# Reshaping a nanobody interface, mutant by mutant

Our starting design is a 118-residue nanobody (VHH) aimed at a large polyvalent protein associated domain-containing protein from Paenibacillaceae.

Target sequence: MHYESSTETAKKIRAALRRAFPGQTFSVRSSADSVSVSWEDGPFVPDVEDVLHAFQSYETRRSSGEDRREAVGYGWEGRRIVGAQYLRTSRRLSAARRARVAERLAEQGVSIQDATKPLLLAAEREIIQQQAHSVLEQMEAWEAAWSEYMHRLRQLEDLEAQGRYGYQLRMPRAALGRATQRLRALDPDFCRRLHI

Starting nanobody: EVQLVESGGGLVQPGGSLRLSCAASGYTFSDFPFGWYRQAPGKGREFVAAIYDEGLIKYADSVKGRFTISRDNSKNTVYLQMNSLRAEDTAVYYCAAVNLIGLLYWYWGQGTQVTVSS

This is the structural model for those sequences.
Amino acid sequence: MHYESSTETAKKIRAALRRAFPGQTFSVRSSADSVSVSWEDGPFVPDVEDVLHAFQSYETRRSSGEDRREAVGYGWEGRRIVGAQYLRTSRRLSAARRARVAERLAEQGVSIQDATKPLLLAAEREIIQQQAHSVLEQMEAWEAAWSEYMHRLRQLEDLEAQGRYGYQLRMPRAALGRATQRLRALDPDFCRRLHI
Amino acid sequence: EVQLVESGGGLVQPGGSLRLSCAASGYTFSDFPFGWYRQAPGKGREFVAAIYDEGLIKYADSVKGRFTISRDNSKNTVYLQMNSLRAEDTAVYYCAAVNLIGLLYWYWGQGTQVTVSS
């Protein structure tokens, strides 16, 4: 078996998390025997722990009267590696996310101060599912409207490149105008960001 | 880094079936919505289907009852089962995914050609 420091384990974990959760900021800290991973909002603890499990090199063995940590190693590039003894996770909610969870719980008649951890987690999952529902509606409606807008824009540009002018462009301009209005009706904030 | 790779396209006769796959690499996170889009020659990109989970699925009207979207999170793969194919289904099919973490980022695959002809 090949031994490595907790710092070496932490470097591998950092790379794996970047690959698994692009765009998510993690704090990965090492100590003599541990790697601690912390983050705000983002993926739930079990999803992060699934990634970390690939770097678990110790197992707790229960025997009469006590628990023991035994080095079993993890597989890496054809070798067994013994790295950090402990891998720890800590997830917290941002103030904004906590406020939305509190609002959702209040709709159920529950104060966030009285909510159990399972109830908090369930409320947060409902918020994420509501966001996913909105994204799927955008996928369905917005992409169709975007495709029509792009088609009409290209049609107008082609006619202009052919030297058409004035009254010859009246109907193409009106078609682009209608396509633009449909796109803006679906997501005005997104259109504003794209200067449409 | 998220990469989407489509496969399963090809040439098929009208009335036939194909199964498209979209394999996602570079993440194990299962909460991304996925969609299928298609683009025929000379036309804009058209929505086909989207999935978040089994309780949240959408289809374009033109494919309802013929196409089925599904996902296997253990393989980070999304599928599009296409039955009763018609000439108008001929297009390049693209997989898309949306990262719900932080800013909404759209990821697109390279596309796979589906051709329905005699």

Residues are numbered sequentially along each chain, not by an antibody scheme. All three binding loops (CDRs) and part of the framework rest on a target helix, around Ala132, Val135, Leu136 and Met139. At that patch's edge, the nanobody's Lys58 forms a salt bridge with the target's Glu140. CDR1 and CDR3 also reach a neighboring surface near the target's Ala20 and Pro43.

Every structure and binding outcome here is computed, not measured. Each mutant changes the nanobody, building on the best design so far, and is compared with that design.

## 1. D31Y, L100I and G102A

In CDR1, Asp31 sits near the target's like-charged Asp47. In CDR3, Leu100 touches the target's Gln131, Ala132 and Val135, while Gly102 has no steady partner. Should D31Y, L100I and G102A go into affinity maturation?

Yes, they are predicted to boost binding, so we keep all three. Tyr31 lies against the target's Pro43, Phe44 and Asp47, hydrogen-bonding to Asp47 and the Phe44 backbone. Ile100 retains the Val135 contact, and Ala102 meets the target's Gly23. Replacing charge repulsion with hydrogen bonds plausibly helps, though the three mutations share the credit.

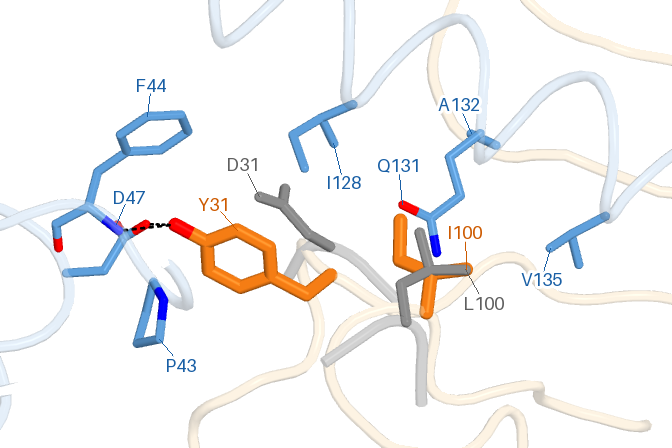
D31Y and L100I near the target's Pro43, Phe44, Asp47 and Val135, with old side chains gray, new ones orange and target residues blue. The close-ups each come from a single predicted structure, whose polar contacts are dashed; the text follows the consensus of the predictions, so the two can differ.

## 2. Y27F and D53N

CDR1's Tyr27 now touches the target's Ala20 and Val51, and CDR2's Asp53 hydrogen-bonds to its Gln129. After Y27F and D53N, does predicted binding go down?

No, it goes up, and both carry forward. Phe27 settles against the target's Pro22, as does neighboring Phe32, while Asn53 keeps the hydrogen bond. Aromatic rings pack well on proline, but losing the aspartate's charge could also contribute.

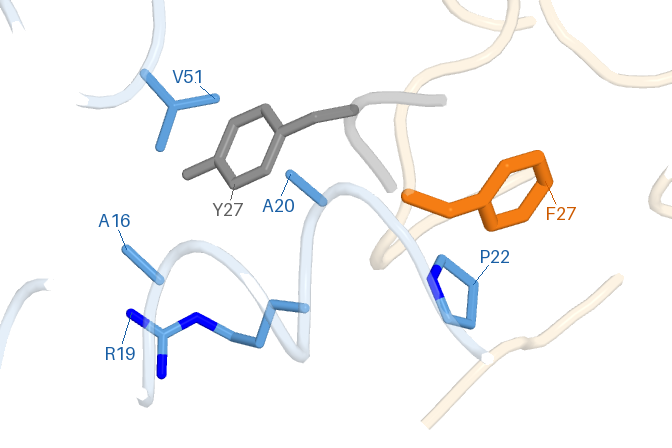
Y27F beside the target's Ala20, Pro22 and Val51.

## 3. G35T

Gly35, in CDR1, only grazes the target's Met139. What would you anticipate from G35T?

The prediction is a steep decline in binding. Thr35 does reach Met139, but the nanobody's Ala50 loses that contact, Tyr37 loses its hydrogen bond to the Met139 backbone, and Pro33 leaves the target's Val135. Glycine probably provides room that the methionine needs.

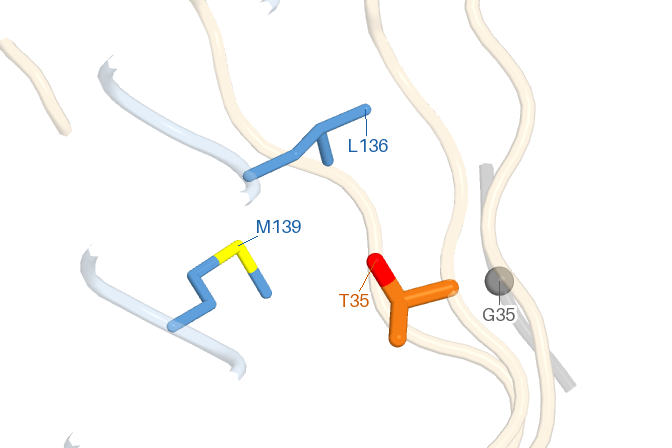
G35T beside the target's Leu136 and Met139.

## 4. Y52T, L56R and W106P

CDR2's Tyr52 and Leu56 together cover the target's Gln129, Ala132, His133 and Leu136. CDR3's Trp106 touches its Met139 and Leu186, hydrogen-bonding to the latter's backbone. Do Y52T, L56R and W106P make the association less stable?

Yes, it is predicted to be far less stable, and no reliable pose emerges. Proline can replace neither tryptophan's broad ring nor its hydrogen bond, but we cannot single out one cause.

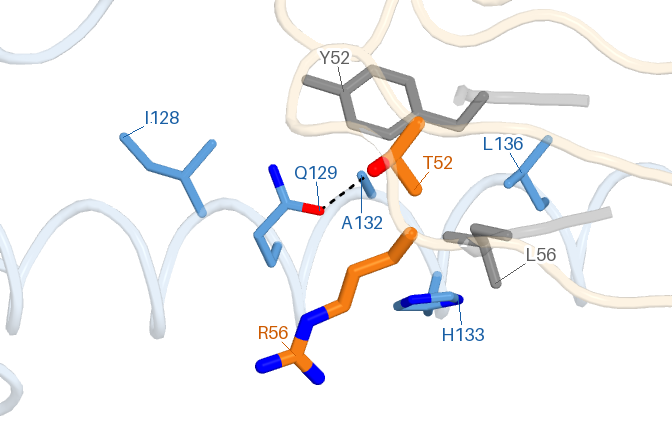
L56R and Y52T with the target's Gln129, Ala132, His133 and Leu136.

## 5. G26Y

CDR1's Gly26 just brushes the target's Arg19 and Ala20. Is G26Y an upgrade or a downgrade?

Neither: predicted binding hardly moves, so Gly26 stays. The tyrosine leans on Arg19, but this contact at the rim seems to add little.

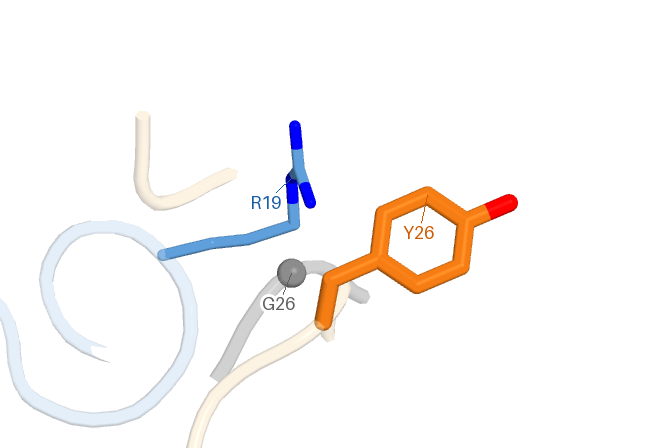
G26Y beside the target's Arg19.

## 6. Y31H and G35R

Tyr31 touches the target's Phe21, Pro43 and Asp47 and makes its two hydrogen bonds, while Gly35 skims the target's Met139. Do Y31H and G35R belong in affinity maturation?

No, they are predicted to undermine binding severely, and the model cannot place the nanobody with confidence. Histidine may fall short of tyrosine's partners, and arginine probably crowds a spot where even threonine fits poorly.

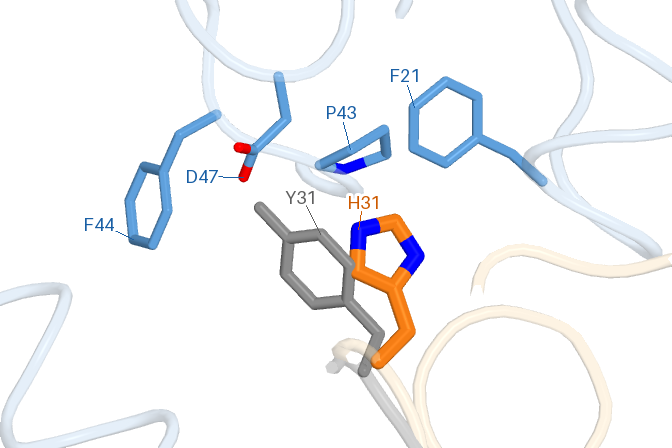
Y31H, overlaid on the earlier design's pose, with the target's Phe21, Pro43, Phe44 and Asp47.

## 7. F27L, I51V and L56I

Phe27 rests on the target's Pro22. CDR2's Ile51 scarcely reaches the target's Leu136, while Leu56 covers that residue, Ala132 and His133. Does binding fall with F27L, I51V and L56I?

Yes, it is predicted to fall sharply. All three preserve hydrophobic character, yet there is no dependable pose to show what causes the loss.

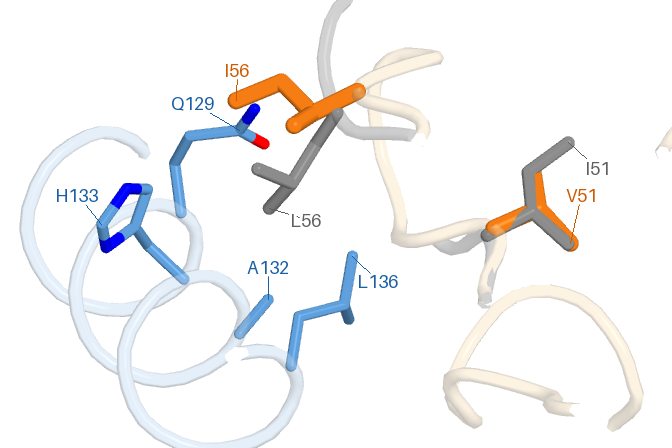
L56I and I51V, overlaid on the earlier design's pose, near the target's Ala132, His133 and Leu136.

## 8. F34M and Y52T

CDR1's Phe34 makes only glancing contact with the target's Met139, and Tyr52 lies across its Gln129 and Ala132. What would you expect from F34M and Y52T?

Modelled binding declines a great deal. Met34 remains marginal, and Thr52 trades Gln129 for the target's Leu136. CDR1 also loses the Phe27 contact with the target's Pro22 and a Thr28 hydrogen bond to its Ala20. Position 34 may support the loop's shape, though this pair cannot establish that.

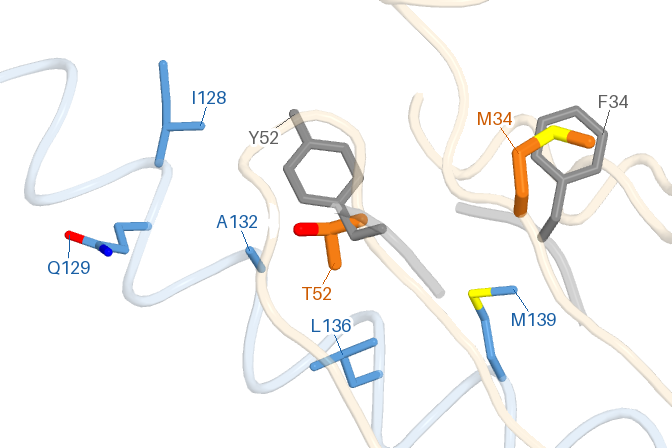
Y52T and F34M near the target's Gln129, Ala132, Leu136 and Met139.

## 9. P33V

CDR1's Pro33 sits on the target's Val135 and Leu136. Does P33V destabilize the complex?

No, the computed association becomes more stable, and this is now the best design so far. Val33 keeps both contacts and adds the target's Ala132 and Met139. Its compact, branched side chain appears to fit this nonpolar helix face more fully.

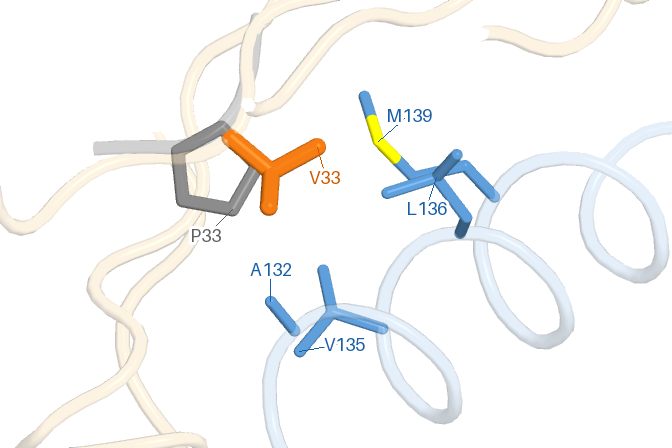
P33V with the target's Ala132, Val135, Leu136 and Met139.

## 10. Y31I, L56W and I57M

Tyr31 links the target's Phe21, Pro43, Phe44 and Asp47. Leu56 covers its Ala132, His133 and Leu136, and CDR2's Ile57 grazes Leu136. Are Y31I, L56W and I57M an upgrade or a downgrade?

They are a large predicted downgrade. Ile31 keeps only Phe21, Trp56 exchanges Leu136 for the target's Gln129, and Met57 finds no steady partner. Losing both tyrosine hydrogen bonds is a likely contributor.

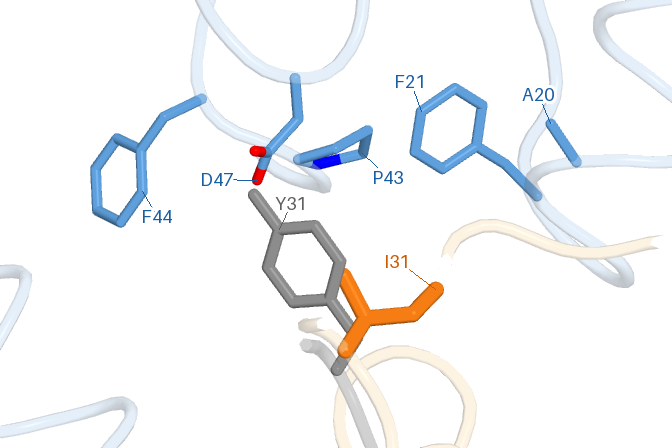
Y31I near the target's Phe21, Pro43, Phe44 and Asp47.

## 11. L56R

Leu56 spans the target's Ala132, His133 and Leu136. Should L56R by itself enter affinity maturation?

No, it is predicted to weaken binding greatly. Arg56 hydrogen-bonds to His133 but abandons the other two. Tyr52 takes up contacts with His133 and Leu136, while Val33 loses the target's Ala132, Val135 and Met139. With these neighbors, the long, charged side chain seems to disturb the central packing.

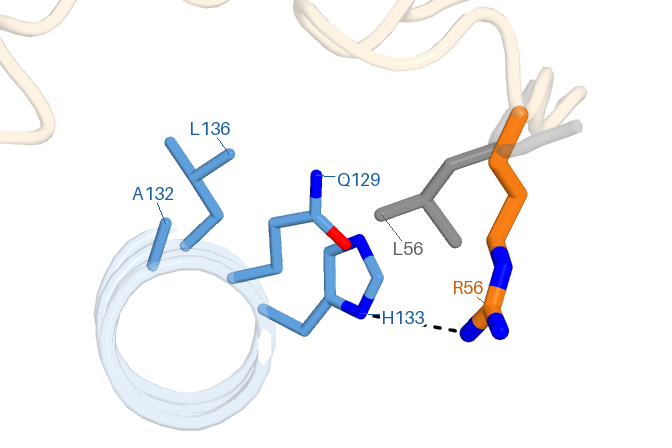
L56R with the target's Ala132, His133 and Leu136.

## 12. Y52T and I101F

Tyr52 touches the target's Gln129 and Ala132, and CDR3's Ile101 touches its Gly42 and Pro43. Does binding drop after Y52T and I101F?

Yes, the prediction is weaker binding. Thr52 again trades Gln129 for the target's Leu136, and Phe101 trades Pro43 for its Ile128. The nanobody's Tyr31 and Leu56 each lose a contact too, so either mutation may be unsettling its neighbors.

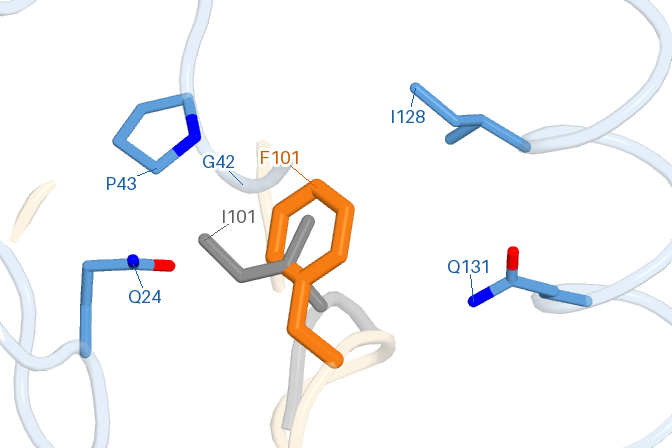
I101F near the target's Gly42, Pro43 and Ile128.

## 13. F27L, V98S and L103F

Phe27 touches the target's Ala20 and Pro22. In CDR3, Val98 rests on its Val135 and Met139, while Leu103 brushes Gln131 and Val135. What would you anticipate from F27L, V98S and L103F?

Predicted binding is essentially unchanged, so none is kept. Leu27 holds Pro22 and makes a backbone hydrogen bond with the target's Arg19. Ser98 gives up most of valine's packing, while Phe103 finds the target's Arg193. Gains and losses may cancel, and F27L looks tolerable in this combination.

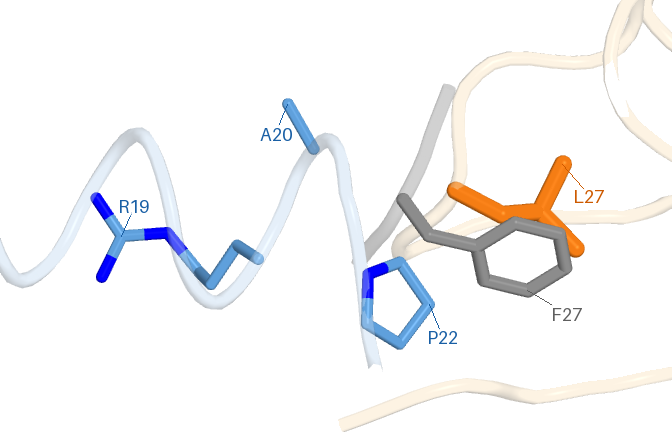
F27L with the target's Arg19, Ala20 and Pro22.

## 14. Y52T and L56R

Tyr52 and Leu56 share the target's Ala132, with Gln129 on tyrosine's side and His133 and Leu136 on leucine's. Do Y52T and L56R together make the association less stable?

No, computed stability is about the same, and the best design so far stands. Thr52 touches Ala132 and Leu136, while Arg56 hydrogen-bonds to His133 and now reaches Leu136. Y52T therefore offsets the predicted cost of L56R, perhaps by making room. This also casts suspicion on W106P in mutant 4, although that design still had Pro33.

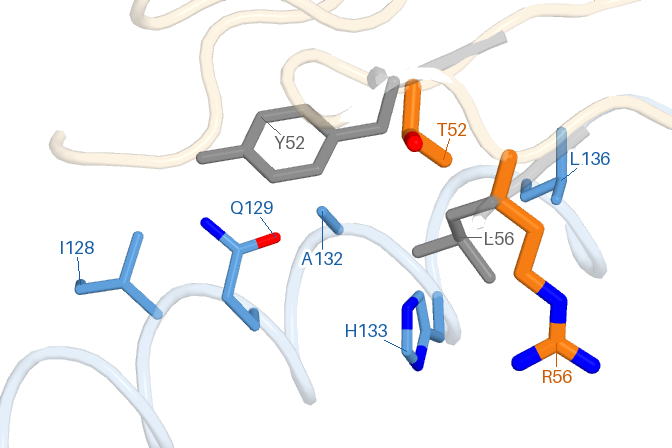
L56R and Y52T near the target's Ala132, His133 and Leu136.

## 15. Y31D, L56R and V98L

Tyr31 hydrogen-bonds to the target's Phe44 and Asp47, Leu56 covers its Ala132, His133 and Leu136, and Val98 touches its Val135 and Met139. Are Y31D, L56R and V98L an upgrade or a downgrade?

They are a major predicted downgrade, with no trustworthy pose. Asp31 probably restores the repulsion with Asp47, and Arg56 again has bulky Tyr52 beside it. The part played by Leu98 is unclear.

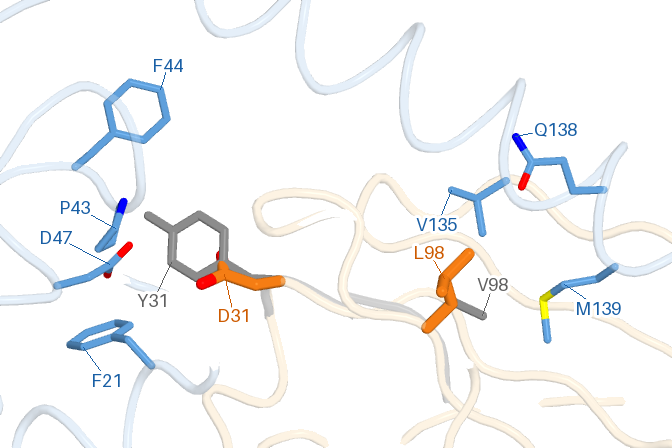
Y31D and V98L, overlaid on the earlier design's pose, near the target's Phe44, Asp47, Val135 and Met139.

## What this target wants

The best design overall is mutant 9, carrying Y27F, D31Y, P33V, D53N, L100I and G102A. It is predicted to bind far better than the start, with moderate confidence in the modelled interface.

Final nanobody: EVQLVESGGGLVQPGGSLRLSCAASGFTFSYFVFGWYRQAPGKGREFVAAIYNEGLIKYADSVKGRFTISRDNSKNTVYLQMNSLRAEDTAVYYCAAVNIIALLYWYWGQGTQVTVSS

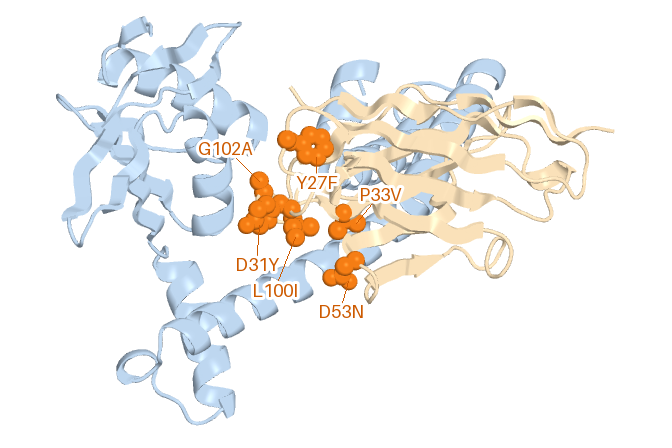
The whole final complex, with the target pale blue, the nanobody pale orange and side chains that differ from the start as orange spheres.

The predictions favor close nonpolar packing on the target's Ala132, Val135, Leu136 and Met139. Valine at nanobody position 33 is the clearest single gain, supported by Leu56, Val98 and Ile100. The best design also retains Trp106 against the target's Met139 and Leu186, Tyr37's hydrogen bond to the Met139 backbone, and Lys58's salt bridge to Glu140.

On the neighboring surface, the predictions favor tyrosine at nanobody position 31, where it can both pack and hydrogen-bond, and a hydrophobic side chain at 27 against the target's Pro22. They argue against a negative charge facing the target's Asp47, enlarging the nanobody's Gly35, and placing arginine at 56 while Tyr52 remains.